# Designing a minibinder against a CYTH domain-containing protein

The target was a CYTH domain-containing protein.

Target sequence: MREIEVKILEINRDDIEKKLVSFGAKKIFEGEMHALYYDSGDGSIRKNKDTLRIRKEGSRAVLAFKNHVENKEVKIREENEVEISDFNTMQKILGFMGFSVWLEMKKRRITYEYDGLHFEIDKYHGEYEYIPEFMEIEGMDIEKVYKYAEILGFIKEDCLPWDATQLAEYYKNPGFMIKPDIKS

Starting binder sequence: MRVRLRYDFTPGMSEDEMVRVAFRAYREAGVDLDEEAFLAGDEDYLRRILEFPQLSHFLRRRARRLLAAQ

Predicted starting complex, target first:
């Protein structure tokens, strides 16, 4: 399945949830997520911009492999997911197959659904707590994704085609801040 | 100079309170910005601050909305 995802940064949860409810979106999940991202010793999965991940989602656990699909305007991923019965056993299996964890992320997610779209409000805990709360809009129709971003008060320029690594790097190492000449 | 901006908003915050939270993050990072001019909606200041590529995403959106309301 191919899915389009955008990130909108530095949101106020209360404001977003009020707008979502007001146009009829339904909350379908709220809970803790614990993700372990895997790669081979040579880093080949990351070099291909792919993702190998297991994630605990409340009482569920999921194994995922996500292929990067090249697109000049948006990031598109082919998602392959399967529910797994035991999170710890899957970790052992991946280890025996020669994969290692290179990224561990813990967050609380709130998911709303409306008109075939998912609206996800995420806040990381622990090592990545420095990332401000943000939203994801996911769906199969880019025009619809931008339409609902606009309804929520954002413009296309606010919608970023970033993965979790790009997001973490942005806030950890934001580059040189040019000191603005705007006080004098 | 590298600046790390870290802040979150709490439920029920007004837009002005959110602006103050974001400006506090800049002050703690040693970046000298004019919070009062921003909150006052000073049109010249809002245009100038929008030209800085590392302006926080929230402040950029707020400045854009304040200018559009003029």
């Amino acid at each position: 399945m191919r899915e389009i995802e955008v990130k909108i940064l530095e949101i106020n949860r209360d404001d977003i949830e009020k707008k979502l409810v007001s146009f009829g979106a339904k909350k379908i999940f709220e809970g803790e997520m614990h993700a372990l991202y895997y790669d081979s010793g040579d880093g080949s999965i990351r070099k291909n911009k792919d993702t190998l991940r297991i994630r605990k989602e409340g009482s569920r656990a999921v194994l995922a492999f996500k292929n990067h699909v090249e697109n000049k305007e948006v990031k598109i991923r082919e998602e392959n997911e399967v529910e797994i019965s035991d999170f710890n056993t899957m970790q052992k299996i991946l280890g025996f197959m020669g994969f290692s964890v290179w990224l561990e992320m813990k967050k609380r997610r709130i998911t709303y659904e409306y008109d075939g779209l998912h609206f996800e409000i995420d806040k990381y805990h622990g090592e990545y707590e420095y990332i401000p709360e943000f939203m994801e809009i996911e769906g199969m129709d880019i025009e619809k994704v931008y339409k609902y971003a606009e309804i929520l008060g954002f413009i296309k320029e606010d919608c970023l085609p970033w993965d979790a690594t790009q997001l973490a790097e942005y806030y950890k190492n934001p580059g040189f801040m040019i000191k603005p000449d705007i006080k004098s | 100079m590298r600046v790390r901006l870290r802040y979150d908003f709490t439920p029920g915050m007004s837009e002005d309170e959110m602006v103050r939270v974001a400006f506090r993050a800049y002050r703690e990072a040693g970046v000298d910005l004019d919070e009062e001019a921003f909150l006052a909606g000073d049109e010249d200041y809002l245009r100038r601050i929008l030209e800085f590529p590392q302006l926080s995403h929230f402040l950029r959106r707020r400045a854009r909305r304040l200018l559009a309301a003029q």

Every structure and every effect described here came from a computed prediction of the complex, and none was measured.

## Candidate 1: G12→S, D32→N and Q54→G

Three loop residues of the starting binder changed together. G12 had made a backbone hydrogen bond to target D14, D32 had formed a salt bridge with target K183, and Q54 had rested against target M177.

The candidate came out behind in the prediction. All three new residues only grazed the target, and binder F9 slipped from target I11 and N12 onto E10. The lost polar contacts were a plausible cause, but no single change could be blamed.

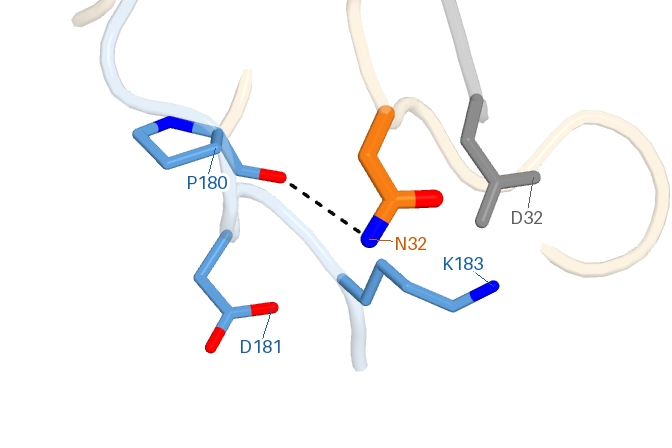
D32→N, with the old side chain in gray, the new one in orange, and target P180, D181 and K183 in blue. These views use one predicted model apiece and draw its polar contacts as dashes; the description keeps to bonds found in a majority of the models.

## Candidate 2: L33→Y, R48→F and S56→T

Binder L33, in a loop, and R48, in helix 3, both lay against target I182, and R48 also hydrogen-bonded to its backbone. Loop residue S56 brushed target E10.

The modelled interface deteriorated. F48 still met I182 but could not supply the hydrogen bond, Y33 found no stable partner, and T56 remained marginal. A looser hold around I182 may have been responsible, although the changes were not tested separately.

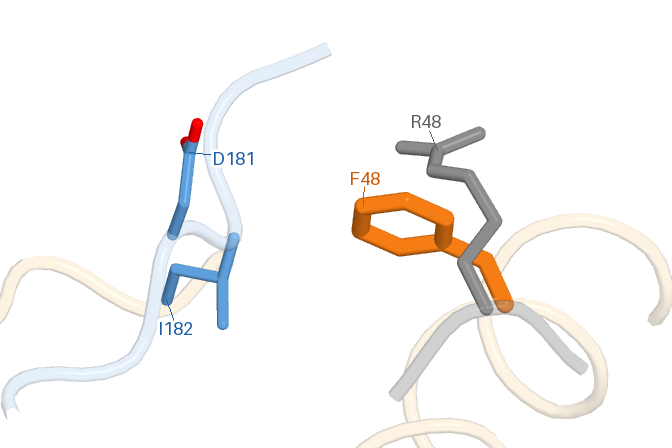
R48→F beside target D181 and I182.

## Candidate 3: R64→I

In binder helix 4, R64 leaned on target I155 and formed a salt bridge with target D158.

Isoleucine was predicted to be deleterious. It kept neither contact, which suggested that the site favored arginine's reach and positive charge over a short, branched hydrocarbon.

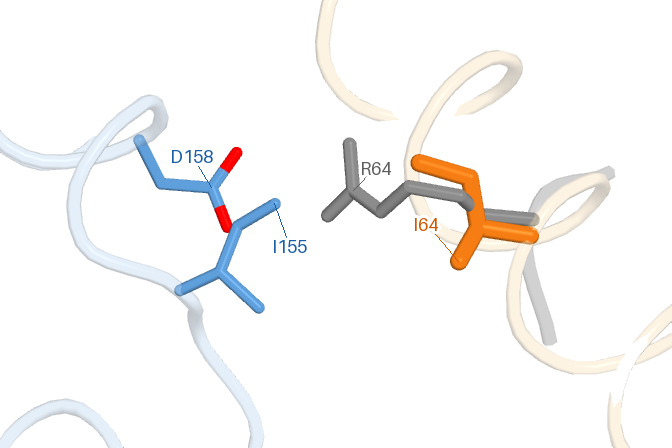
R64→I with target I155 and D158.

## Candidate 4: Q54→H

Binder Q54, the loop residue lying against target M177, was changed on its own.

This candidate outperformed the starting design in silico and became the incumbent. H54 only skimmed target F176 and M177. Farther away, binder F9 met target E10, P11 met target R13, and the M13 backbone hydrogen-bonded to target N12, while the Y7 hydrogen bond to E10 and the D8 salt bridge to target K123 disappeared. The benefit may have come indirectly, through this resettling of the binder's N-terminal loop.

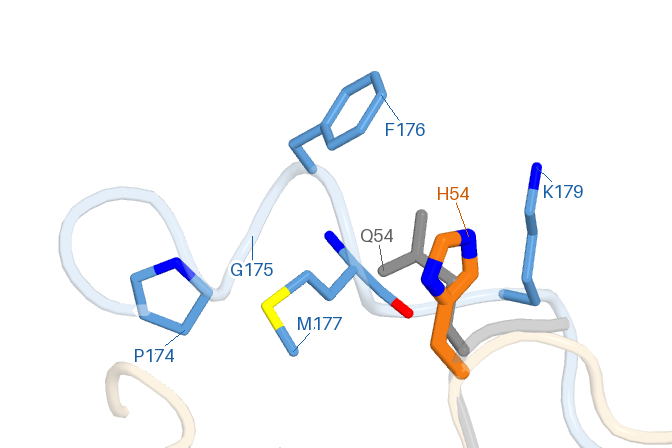
Q54→H near target P174, G175, F176 and M177.

## Candidate 5: P11→A, D32→S and R61→T

In the binder's loops, P11 touched target R13 and D32 paired with target K183. R61, in helix 4, hydrogen-bonded to the backbone of target L9 and E10 while lying against target F154 and D158.

The result was a far poorer predicted binder. It could not be placed reliably on the target, so no new contacts could be read. Losing R61's hydrogen bonds was a reasonable suspicion, but this candidate alone could not establish the cause.

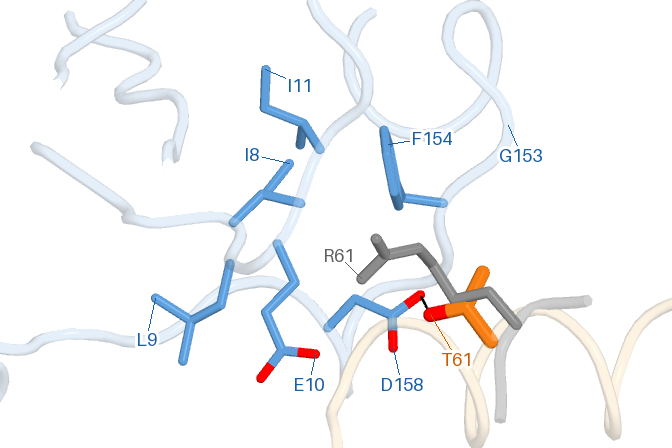
R61→T among target L9, E10, F154 and D158.

## Candidate 6: R2→Y

R2, near the binder's N-terminus, had no lasting contact with the target in the incumbent.

Tyrosine underperformed in silico. Its ring settled against target N173 and P174, and binder G12 recovered its hydrogen bond to target D14, but the F9, P11 and M13 contacts that had arrived with H54 were lost. The new foothold apparently cost more along the loop than it returned.

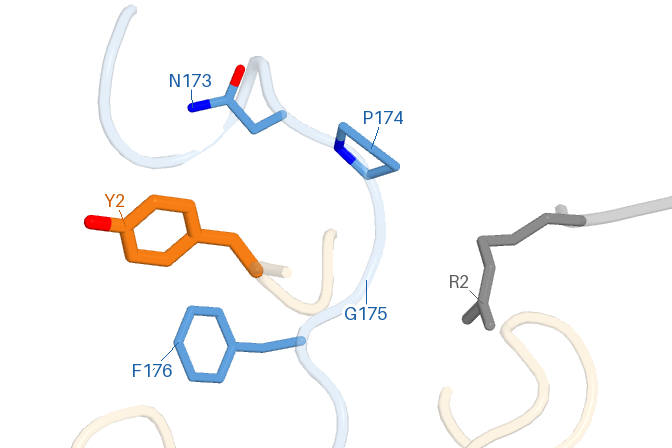
R2→Y near target N173 and P174, with the old binder laid onto the new pose.

## Candidate 7: R2→Y, R4→S and Y7→I

The same change at the unengaged R2 was combined with two more in the binder's N-terminal loop. R4 had hydrogen-bonded to the backbone of target K172 and touched target P174, and Y7 had lain against target E10 and Y171.

The modelled interface improved, and all three changes were carried forward. The pose shifted, bringing Y2 against target K172 and N173, S4 against target Y130, and I7 against target P132. Binder L5 gained packing and a backbone-to-backbone hydrogen bond with target Y171, and R6 reached target E129. Since R2→Y alone had been unfavorable, one or both smaller side chains probably allowed the loop to seat differently.

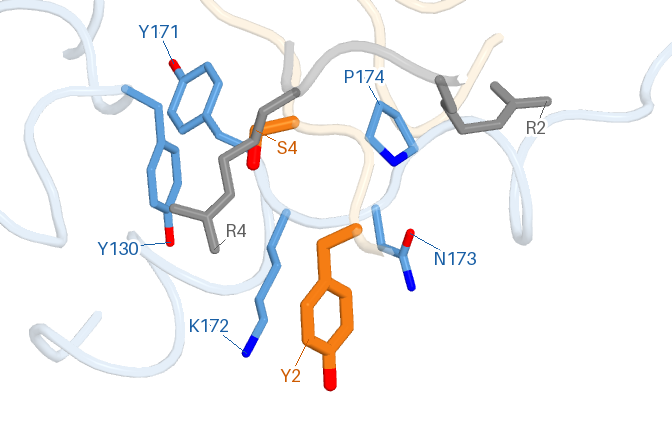
R4→S and R2→Y with target Y130 and Y171 to P174, the old binder superposed on the new pose.

## Candidate 8: F58→I

F58, in binder helix 4, hydrogen-bonded to target E10 through its backbone.

The change was predicted to be neutral, and the incumbent stayed. I58 made the same bond, as expected for a main-chain interaction, while gains and losses elsewhere seemed to cancel. The aromatic ring therefore looked dispensable.

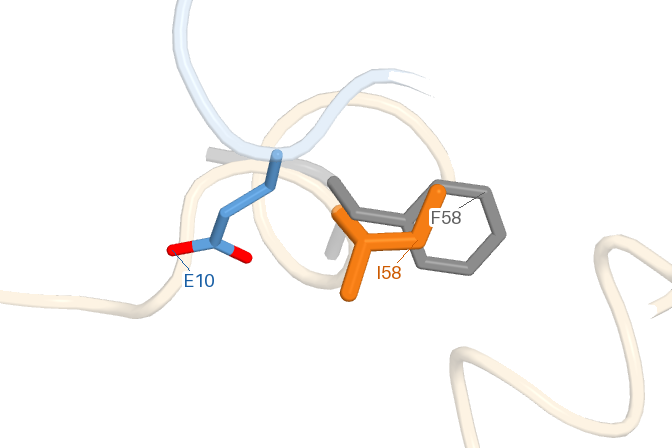
F58→I beside target E10.

## Candidate 9: F9→I

Binder F9, in the N-terminal loop, rested on target E10.

Isoleucine came out ahead in the prediction and joined the incumbent. It touched the same glutamate, and no contacts were gained. Some were lost, including those of binder I7 with target P132 and binder H54 with target Y170. The contacts did not explain the improvement.

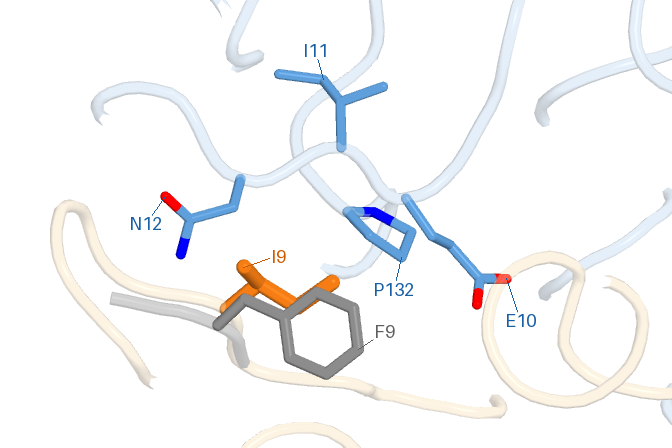
F9→I with target E10, I11, N12 and P132.

## Candidate 10: H54→G

By now, binder H54 made only glancing contact with target Y170 and N173.

Removing its side chain gave a poorer predicted binder. G54 still brushed Y170, but binder S4 moved from target Y130 to K172, and Y45 left target I182. Glycine may have made the loop too flexible, which would fit an indirect role for histidine here.

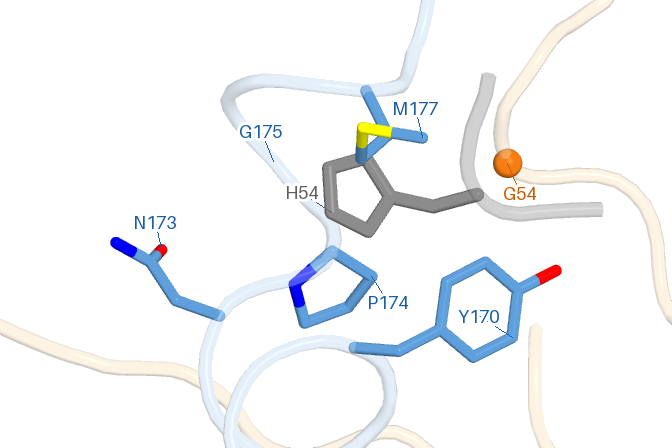
H54→G near target Y170, N173 and M177.

## Candidate 11: V31→L, D34→E and R61→L

Of the two binder loop residues, V31 had no regular partner and D34 scarcely reached target K183. R61 still held the backbone of target L9 and E10, alongside F154 and D158.

The combination was predicted to be strongly deleterious, and no reliable binding pose emerged. As in candidate 5, R61 had been replaced, and leucine could not reproduce its side-chain hydrogen bonds. The accompanying changes again prevented a firm attribution.

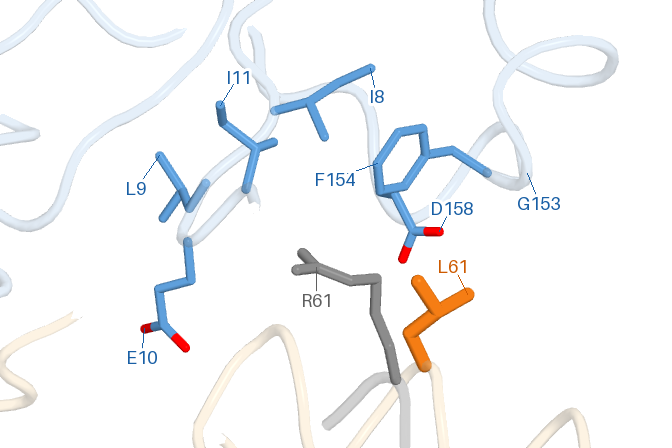
R61→L with target L9, E10, F154 and D158.

## Candidate 12: R61→I

Here binder R61 alone was replaced, at its site between the target's L9–E10 backbone and F154 and D158.

The modelled interface deteriorated sharply. I61 still touched F154 and D158, but the hydrogen bonds were gone, and binder H57 and R60 both lost contacts with target Y170. Packing alone seemed insufficient. By donating hydrogen bonds to backbone carbonyls, the guanidinium group probably positioned helix 4 as a whole.

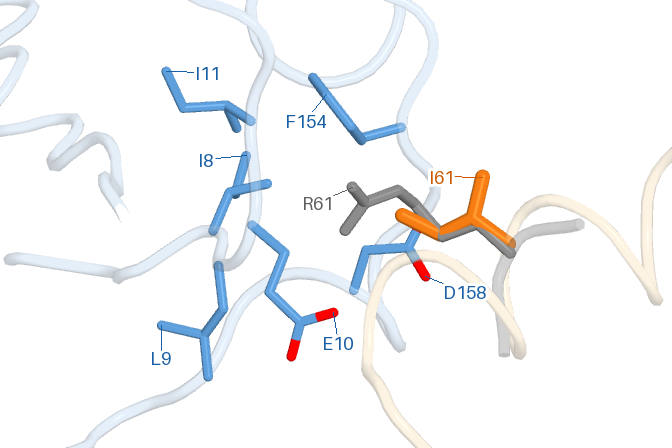
R61→I surrounded by target L9, E10, F154 and D158.

## Candidate 13: R48→Y

In the incumbent, R48 of binder helix 3 lay against target D181, without its original hydrogen bond to target I182.

Tyrosine came out about level in the prediction and was not kept. It made no persistent target contact, while binder H54 regained target Y170. The arginine's remaining contact apparently contributed little in this pose.

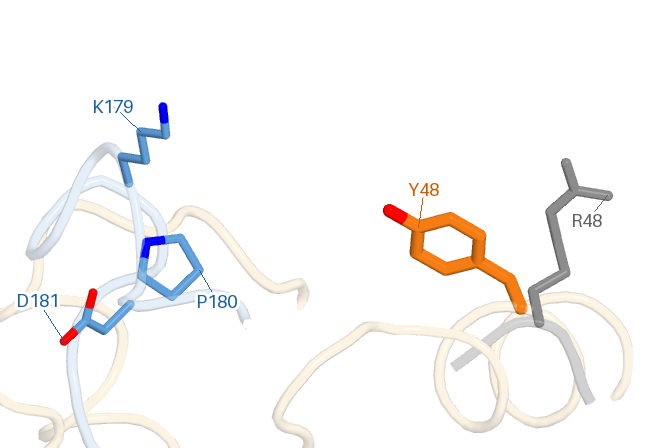
R48→Y near target K179, P180 and D181.

## Candidate 14: I49→H

Binder I49, also in helix 3, had touched target I182 at the start but no longer had a steady partner.

The candidate underperformed badly in silico. H49 did not engage the target either. Binder R60 lost its hydrogen bond to target Y170, and binder E15 approached the similarly charged target D15. Histidine may have disturbed the binder's own hydrophobic packing, although the interface contacts could not confirm this.

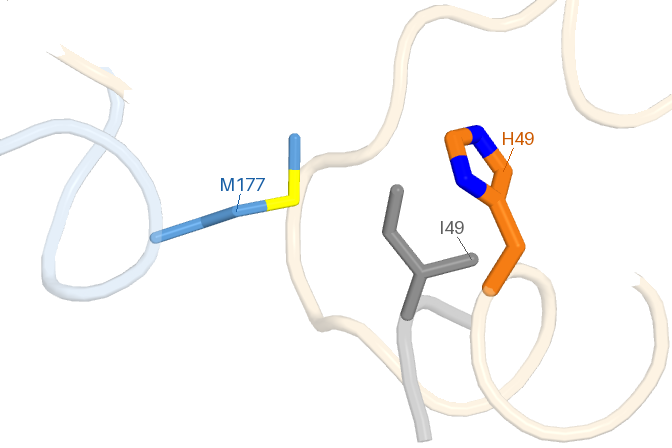
I49→H with target M177.

## Candidate 15: F58→K

Binder F58, whose backbone bonded to target E10, was this time exchanged for a charged residue.

Lysine came out behind in the prediction, even though the backbone bond survived. Because isoleucine had been tolerated, the position seemed to prefer a hydrophobic side chain, perhaps to support helix 4 within the binder.

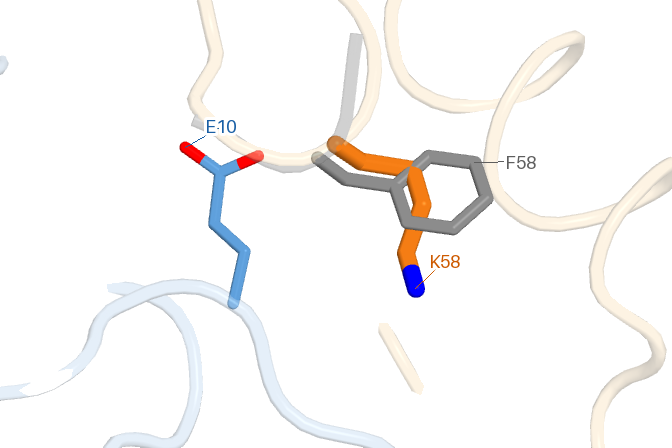
F58→K next to target E10.

## Candidate 16: I9→Y

Binder I9, lying against target E10, was replaced with an aromatic residue bearing a hydroxyl.

The modelled interface was essentially as good as before, and I9 was retained. Y9 hydrogen-bonded to E10 and also touched target P132, but the added contacts brought no net benefit. Since tyrosine matched isoleucine, smaller size alone could not explain isoleucine's earlier advantage over phenylalanine.

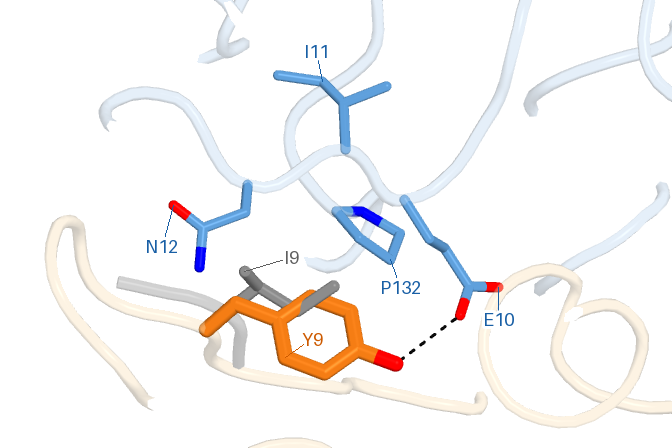
I9→Y with target E10, I11, N12 and P132.

## The final design

The best design was candidate 9, carrying R2→Y, R4→S, Y7→I, F9→I and Q54→H. It was a far better predicted binder than the starting design, and its interface was modelled with confidence.

Final binder sequence: MYVSLRIDITPGMSEDEMVRVAFRAYREAGVDLDEEAFLAGDEDYLRRILEFPHLSHFLRRRARRLLAAQ

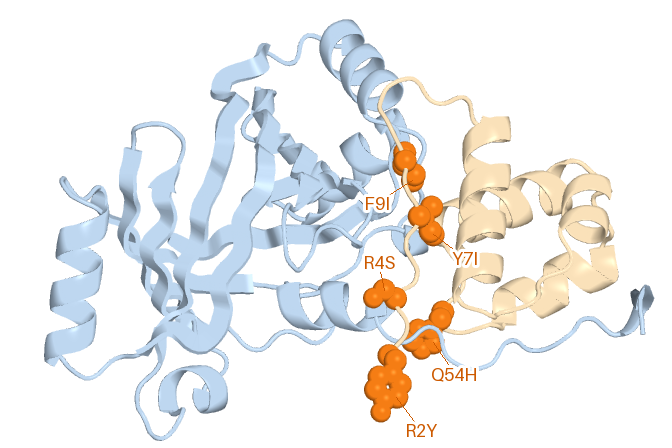
The final complex, with the target in pale blue, the binder in pale orange, and the side chains that differ from the start as orange spheres.

## What the predictions favored

Above all, the predictions favored keeping arginine at binder position 61, hydrogen-bonded to the backbone of target L9 and E10. They also favored arginine at 64, paired with target D158. Nearby, binder S56 and the backbones of H57 and F58 hydrogen-bonded to target E10, while R60 and the backbones of P53 and L55 did so to target Y170.

The binder's N-terminal loop supplied a second contact area, with L5 against target Y171, R6 paired with target E129, and residues 11 to 13 along target N12 to D14. Here the predictions favored Y2, S4 and I7 as a set, and isoleucine or tyrosine at 9. Elsewhere in the binder they preferred histidine at 54, isoleucine at 49 and a hydrophobic residue at 58, although those side chains made little direct contact. Position 48 tolerated tyrosine.

The changes to avoid were trading either anchoring arginine for a hydrophobic residue, introducing R2→Y alone, and placing glycine at 54, histidine at 49 or lysine at 58.